Researcher: The site on this Methylosinus acyl carrier protein mixes greasy side chains with charged ones, so a binder has to cover the first without stranding the second. Ours is a nanobody, numbered sequentially along its chain.

The target: MIDLVRQAIDEHGRLSAPARELGVNSDLYELGLTSFAAVRIMLALENAYGVQFPEHMLRRRNFASIGAIVACLRELERKVAA

The starting nanobody: QVQLQESGGGLVQAGGSLRLSCAASGSISSLDAIGWYRQAPGKQRELVAHSYPDGDAIYADSVKGRFTISRDNAKNTVYLQMNSLKPEDTAVYYCNAIKLVSEERLGSYWGQGTQVTVSS

Predicted structure:
């Protein structure tokens, strides 16, 4: 899971540093993440995991770090499996 | 608030084609993304295709090479051209728009859906 999130950030995030150099809690917005790039990352992850981010997850804080994104994806995978 | 209206759904034989349209109440060039999801009976709604303002797009693997998303910014309309349709493509297709509404929040807006039925 975390490797695919790092890949999506590398492909779409347009950040100042490669995703492999980021800590799980590194602030992506301080590294240049925009709302546009966050939307691209979200849609790439929806496609990769076969999930949909519900409207309540469409918050700045949920895309602020690798860890936040992973937490959202783990919640969504549980809902799909149920 | 963005209002979306889908059209173009219907019944088609396997191997056939349909083109869906989604008309938006405002400028689609101001949206962060606009595109399509679908939901088959008993399944979760899934991404089909989404388009970005720069002309790039994302497609579900199950539709790559068969479906094409396109925009007409002058008409504020997004299209989904669906070719080589399969019974597995049977679903309600929803138009979706994503727009930054504040520094902390992205808004997500949905149409009412249009039924696509592909018979074998």
């Amino acid at each position: 899971m975390i490797d695919l999130v790092r890949q999506a950030i590398d492909e779409h995030g347009r950040l100042s540093a490669p995703a492999r150099e980021l800590g799980v809690n590194s602030d992506l917005y301080e590294l240049g993440l925009t709302s546009f790039a966050a939307v691209r990352i979200m849609l790439a992850l929806e496609n990769a995991y076969g999930v949909q981010f519900p409207e309540h997850m469409l918050r700045r804080r949920n895309f602020a770090s690798i860890g936040a994104i992973v937490a959202c994806l783990r919640e969504l995978e549980r809902k799909v499996a149920a | 608030q963005v209002q979306l209206q889908e059209s173009g759904g219907g019944l088609v034989q396997a191997g056939g084609s349909l083109r869906l349209s989604c008309a938006a109440s405002g400028s689609i060039s101001s949206l962060d993304a606009i595109g399509w999801y679908r939901q088959a009976p008993g399944k979760q709604r899934e991404l089909v295709a989404h388009s970005y303002p720069d002309g790039d797009a994302i497609y579900a693997d199950s539709v790559k090479g068969r479906f094409t998303i396109s925009r007409d910014n002058a008409k504020n309309t997004v299209y989904l051209q669906m070719n080589s349709l399969k019974p597995e493509d049977t679903a309600v297709y929803y138009c979706n728009a994503i727009k930054l509404v504040s520094e902390e929040r992205l808004g997500s807006y949905w149409g009412q859906g249009t039924q696509v039925t592909v018979s074998s």

Modeller: Every structure and binding effect here is inferred by computation, not observed. The nanobody's CDR2 meets the target's helical F36, R40 and L43, while CDR3 reaches from V39 to the target's L58 and R60. Each variant is compared with the template, the best design so far, and all mutations are in the binder.

Researcher: Tell me what D32W with Y52D does to affinity.

Modeller: It lowers predicted affinity. In CDR1, tryptophan covers the target's S35 and F36, which aspartate only grazed. In CDR2, D52 forms a salt bridge with target R40 but gives up tyrosine's contact with L43, and binder D54 loses its own bridge. Either mutation could be responsible.

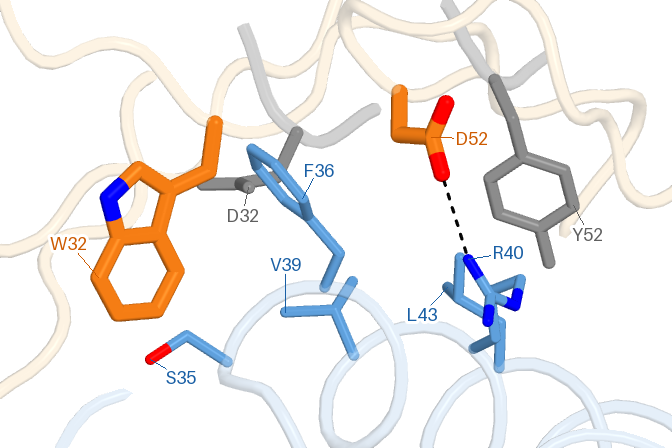
Y52D and D32W beside target S35, F36, V39, R40 and L43, with old side chains gray, new ones orange and target residues blue. Only one of the repeated predictions is pictured each time, with dashes for its possible hydrogen bonds; only those that persist from model to model count as bonds in the text.

Researcher: Does D32Y alone give better affinity than the template has?

Modeller: Yes, better predicted affinity, and it becomes the template. Tyrosine lies against the target's S35, F36 and V39, and binder I98 now reaches L43. A ring probably suits this largely nonpolar patch better than a short, charged side chain.

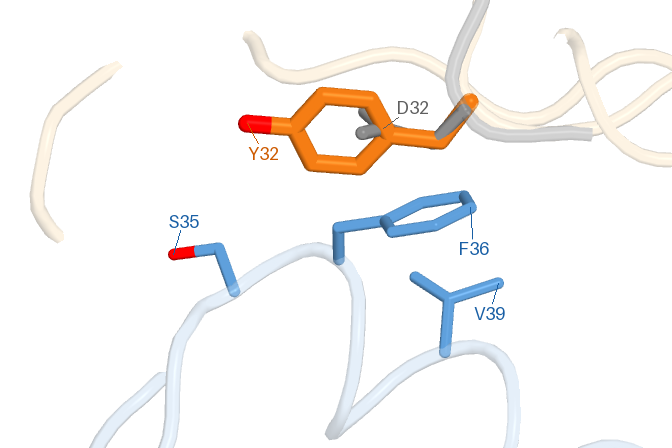
D32Y with target S35, F36 and V39.

Researcher: How would you characterise the impact of I98M with R105K on the bound state?

Modeller: The modelled bound state is destabilised. In CDR3, methionine trades isoleucine's contacts with target V39 and L43 for M42, while lysine sits by target R59 much as arginine did. That points to position 98, without isolating it.

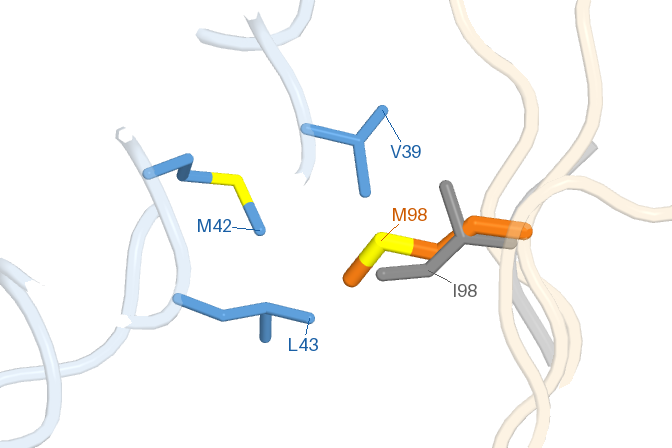
I98M with target V39, M42 and L43.

Researcher: Assess whether Y52A, D54W and E104L together damage binding.

Modeller: They do; predicted binding suffers badly. Previously Y52 covered the target's F36, R40 and L43, D54 paired with R40, and E104 in CDR3 bonded to R60's backbone. The variant has no reliable placement, so I can't describe new contacts or assign blame.

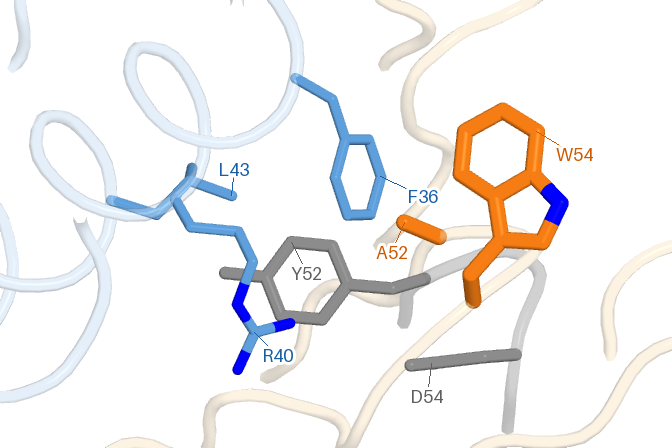
Y52A and D54W with target F36, R40 and L43.

Researcher: Which direction does affinity move with A33L and E104D?

Modeller: Steeply downward in the prediction, again with an uncertain binding arrangement. A33 in CDR1 sat just within reach of target V39 and L43, so leucine may crowd them, but shortening E104 could also contribute.

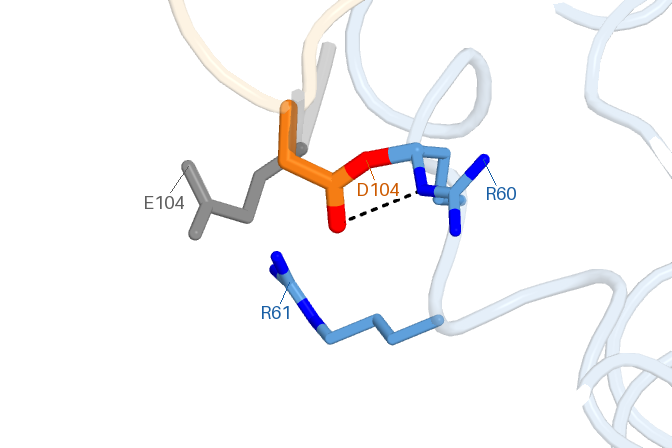
E104D with target R60 and R61.

Researcher: What does R105F do to affinity?

Modeller: It lowers computed affinity. Phenylalanine keeps the contact with target R59 and removes a close pairing of positive charges. That sounds helpful, so the contacts don't explain the loss.

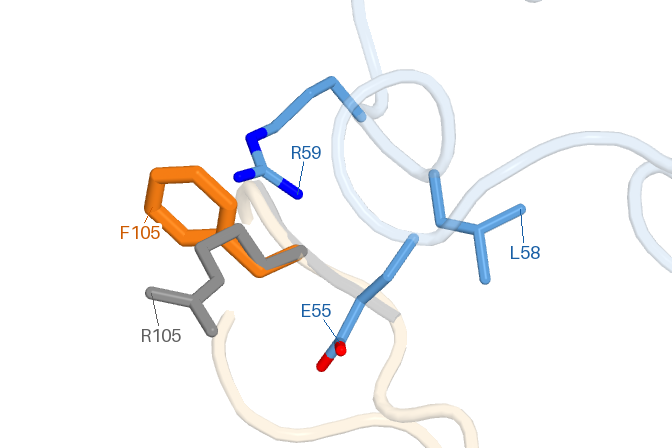
R105F with target E55, L58 and R59.

Researcher: Does S108M give better affinity?

Modeller: No, about equal predicted affinity, so the template stays. This CDR3 serine hardly reached the target's E55 and L58. Methionine rests against both and adds a backbone hydrogen bond to E55, but extra contact brings no clear gain here.

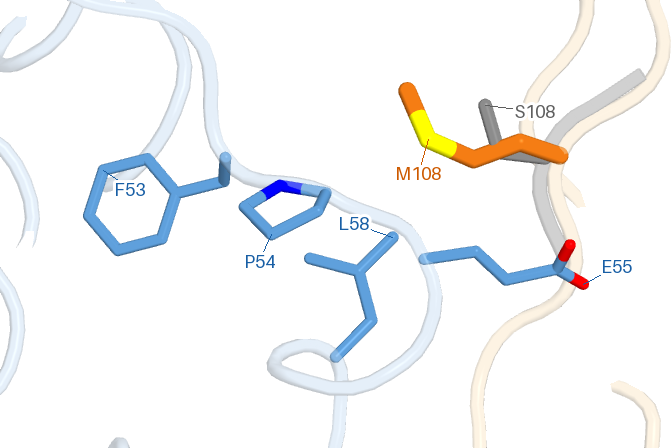
S108M with target F53, P54, E55 and L58.

Researcher: What is the impact of I98P on the bound state?

Modeller: It is strongly destabilised in the model. Proline keeps target V39 but swaps L43 for M42, and binder Y52 and P53 come away from F36, although Y32 gains a hydrogen bond to R40. Proline's constrained backbone may shift the surrounding loops.

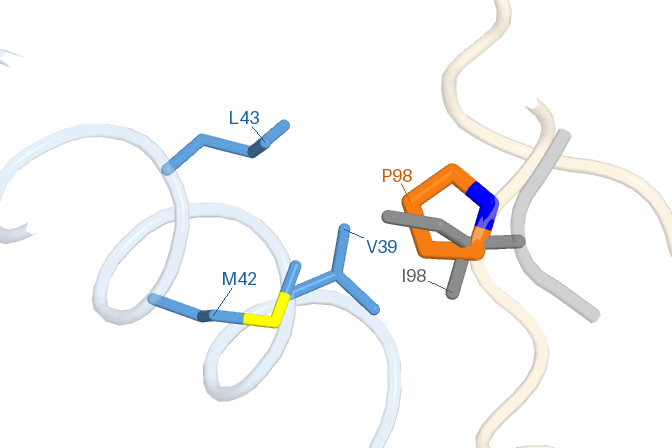
I98P with target V39, M42 and L43.

Researcher: Do Y32Q and L106V damage binding?

Modeller: They do; binding is predicted to suffer. Glutamine keeps target F36 and V39 but loses S35. In CDR3, valine keeps leucine's backbone bond and contact with target L58 but loses V39. Reduced nonpolar coverage may outweigh the contacts gained elsewhere.

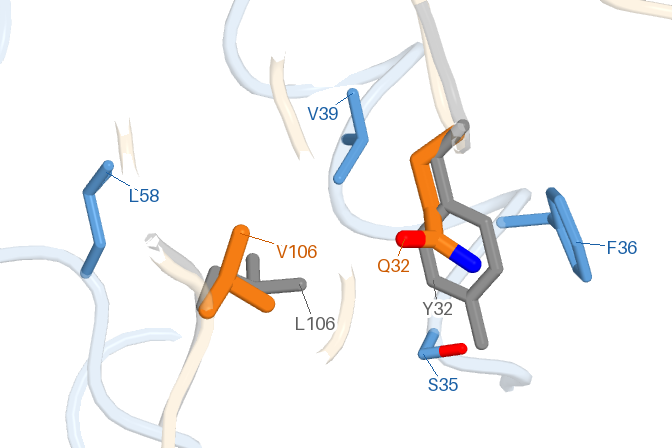
Y32Q and L106V with target S35, F36, V39 and L58.

Researcher: Which way does affinity move with Y32L, L100Q and L106I?

Modeller: Upward, as computed, and all three enter the template. L32 covers the same target residues as tyrosine. In CDR3, Q100 hydrogen-bonds to target S35, which leucine only brushed, and I106 holds L58 while releasing V39. Binder S108 also engages E55. A polar partner for the serine is plausible chemistry, but the credit is shared.

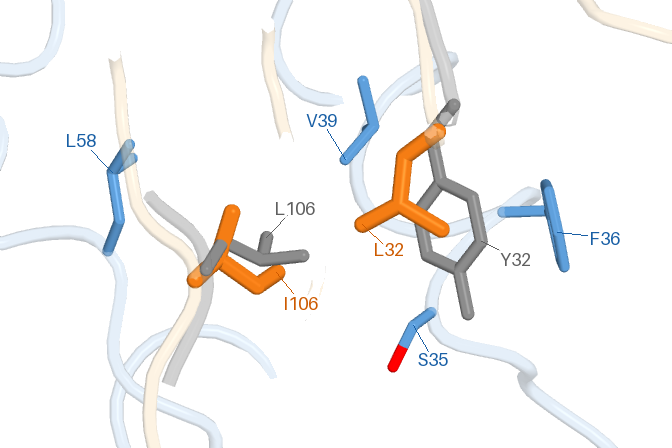
L106I and Y32L with target S35, F36, V39 and L58.

Researcher: Tell me what G107S with S108F does to affinity.

Modeller: It lowers predicted affinity. S107 adds a hydrogen bond to target E55, which glycine scarcely met, but F108 abandons E55 for M42 and L58. Losing either that backbone bond at 108 or glycine's flexibility could be the cost.

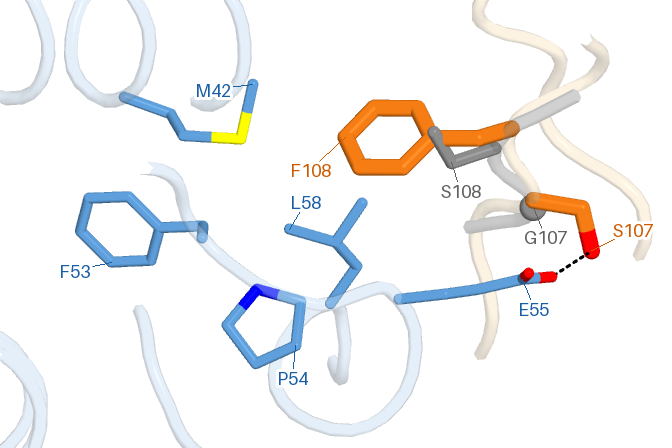
S108F and G107S with target M42, F53, P54, E55 and L58.

Researcher: Do Y52V and E104D give better affinity?

Modeller: No, poorer predicted affinity. D104 preserves the backbone bond to target R60. Valine, however, keeps only R40 and loses L43, and binder D54 and D56 both lose their salt bridges to R40. Tyrosine may help organise this corner, though it is never changed alone.

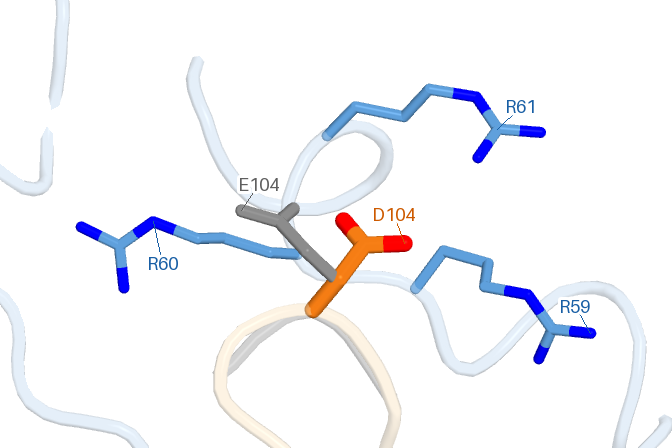
E104D with target R59, R60 and R61.

Researcher: How do Y59E and S108M affect the bound state?

Modeller: The modelled bound state is stabilised, and both are carried forward. Position 59 in CDR2 loses its backbone bond to target N47, but framework D61 makes one instead, and framework Y37 and L47 gain contact with target E46 and L43. M108 keeps E55 and adds L58. S108M alone was neutral on an earlier template, so the gain may come from Y59E or from the combination.

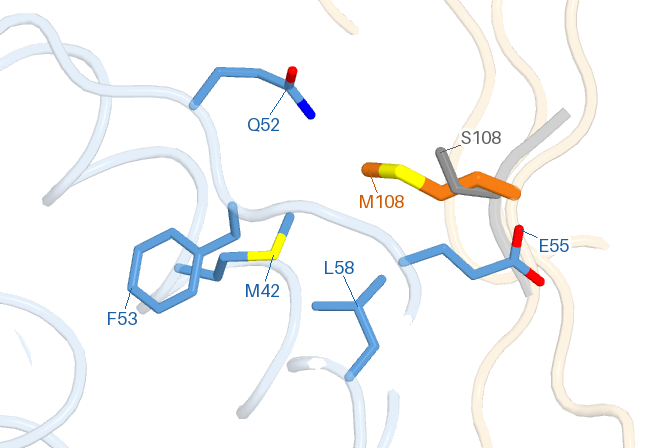
S108M with target M42, Q52, F53, E55 and L58.

Researcher: Assess whether L32Y, D54E and I58V damage binding.

Modeller: They do; predicted binding suffers. Tyrosine adds a hydrogen bond to target S35, and E54 keeps the R40 bridge while reaching F36. But V58 in CDR2 retains only L43, losing target A44, and binder L47 leaves N47. Those losses may outweigh the gains.

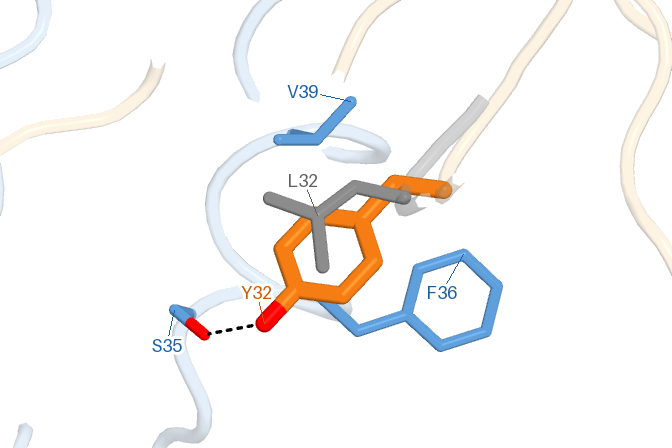
L32Y with target S35, F36 and V39.

Researcher: Which direction does affinity move with L32Y and A33L?

Modeller: Sharply downward, by prediction. Tyrosine covers the same target residues as leucine. L33 presses against target V39, which alanine only skimmed, and binder I98 loses L43. Both variants containing A33L fare very badly, suggesting little room there, though each has another mutation.

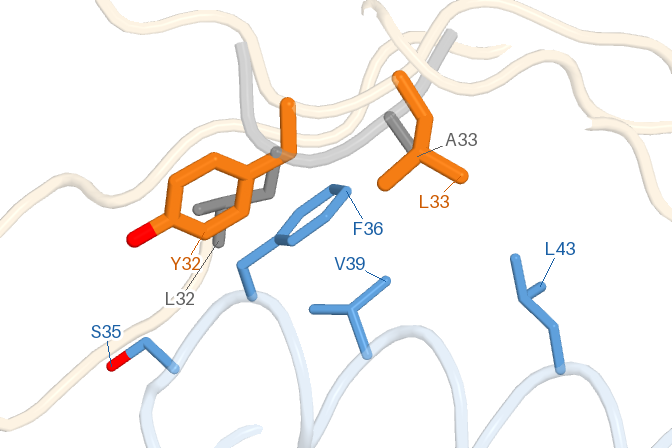
L32Y and A33L with target S35, F36, V39 and L43.

Researcher: What does I106T do to affinity?

Modeller: It leaves predicted affinity about unchanged, and the template keeps isoleucine. Threonine preserves both the backbone bond and the contact with target L58. The main chain may be doing much of the work.

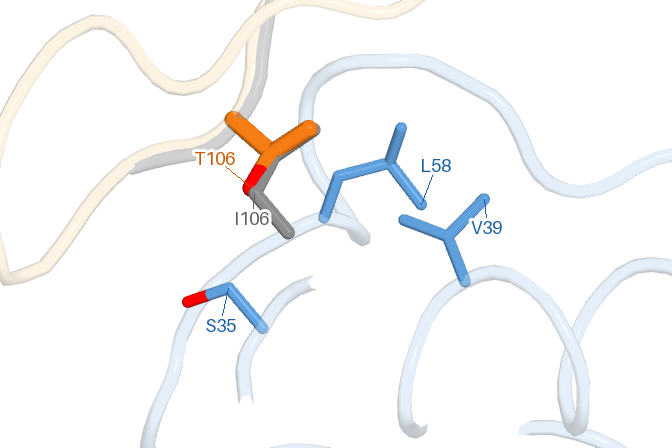
I106T with target S35, V39 and L58.

Researcher: Does L32S give better affinity?

Modeller: No, poorer computed affinity. Serine still meets target F36 and V39 but loses S35, and binder M108 loosens against E55. A small polar group probably covers this patch less well than leucine.

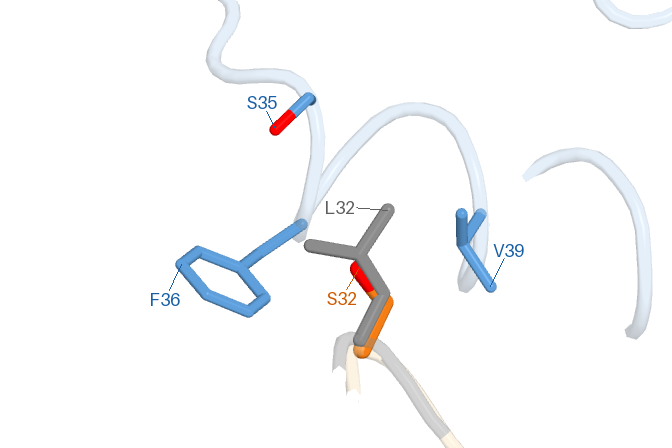
L32S with target S35, F36 and V39.

Researcher: How would you characterise the impact of D54L on the bound state?

Modeller: It is essentially unaltered in the model, so D54 stays. Leucine gives up the salt bridge and hardly reaches target R40. That bridge seems dispensable, perhaps because binder D56 also pairs with R40.

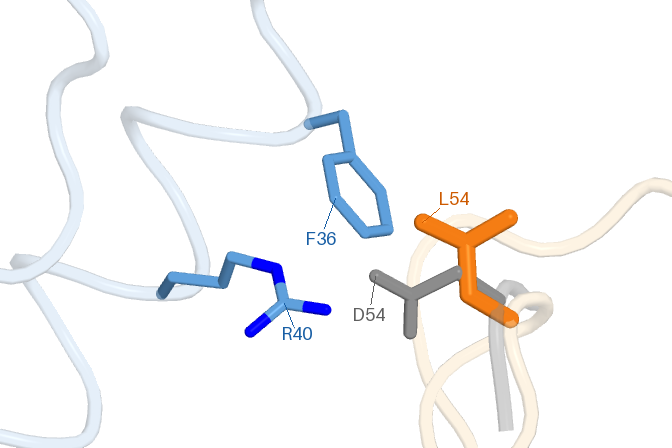
D54L with target F36 and R40.

Researcher: Which design comes out best overall?

Modeller: The one carrying D32L, Y59E, L100Q, L106I and S108M relative to the start. It is predicted to bind far better, with a confidently modelled interface.

Its sequence: QVQLQESGGGLVQAGGSLRLSCAASGSISSLLAIGWYRQAPGKQRELVAHSYPDGDAIEADSVKGRFTISRDNAKNTVYLQMNSLKPEDTAVYYCNAIKQVSEERIGMYWGQGTQVTVSS

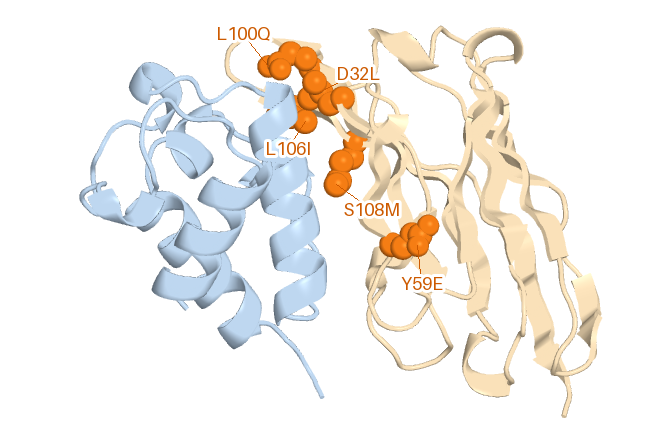
The whole final complex, with the target pale blue, the binder pale orange and side chains that differ from the start as orange spheres.

Researcher: So what does this target want from a binder?

Modeller: The predictions favor nonpolar cover for its helical face: leucine or tyrosine at binder position 32 over S35, F36 and V39, isoleucine at 98 against V39 and L43, and, less certainly, tyrosine at 52 and isoleucine at 58 around L43. Polar partners line that core in the best design, with Q100 at target S35, D56 and the replaceable D54 at R40, Y37 at E46, and D61 at N47. Binder positions 104, 106 and 108 make backbone bonds to target R60, L58 and E55, with some latitude in the side chains at 106 and 108.

The predictions disfavor small polar residues at 32, proline at 98, phenylalanine at 105 and, probably, bulk at 33. They also warn against judging a mutation by its contacts alone, since adding a contact or removing a like-charge pair need not improve predicted binding.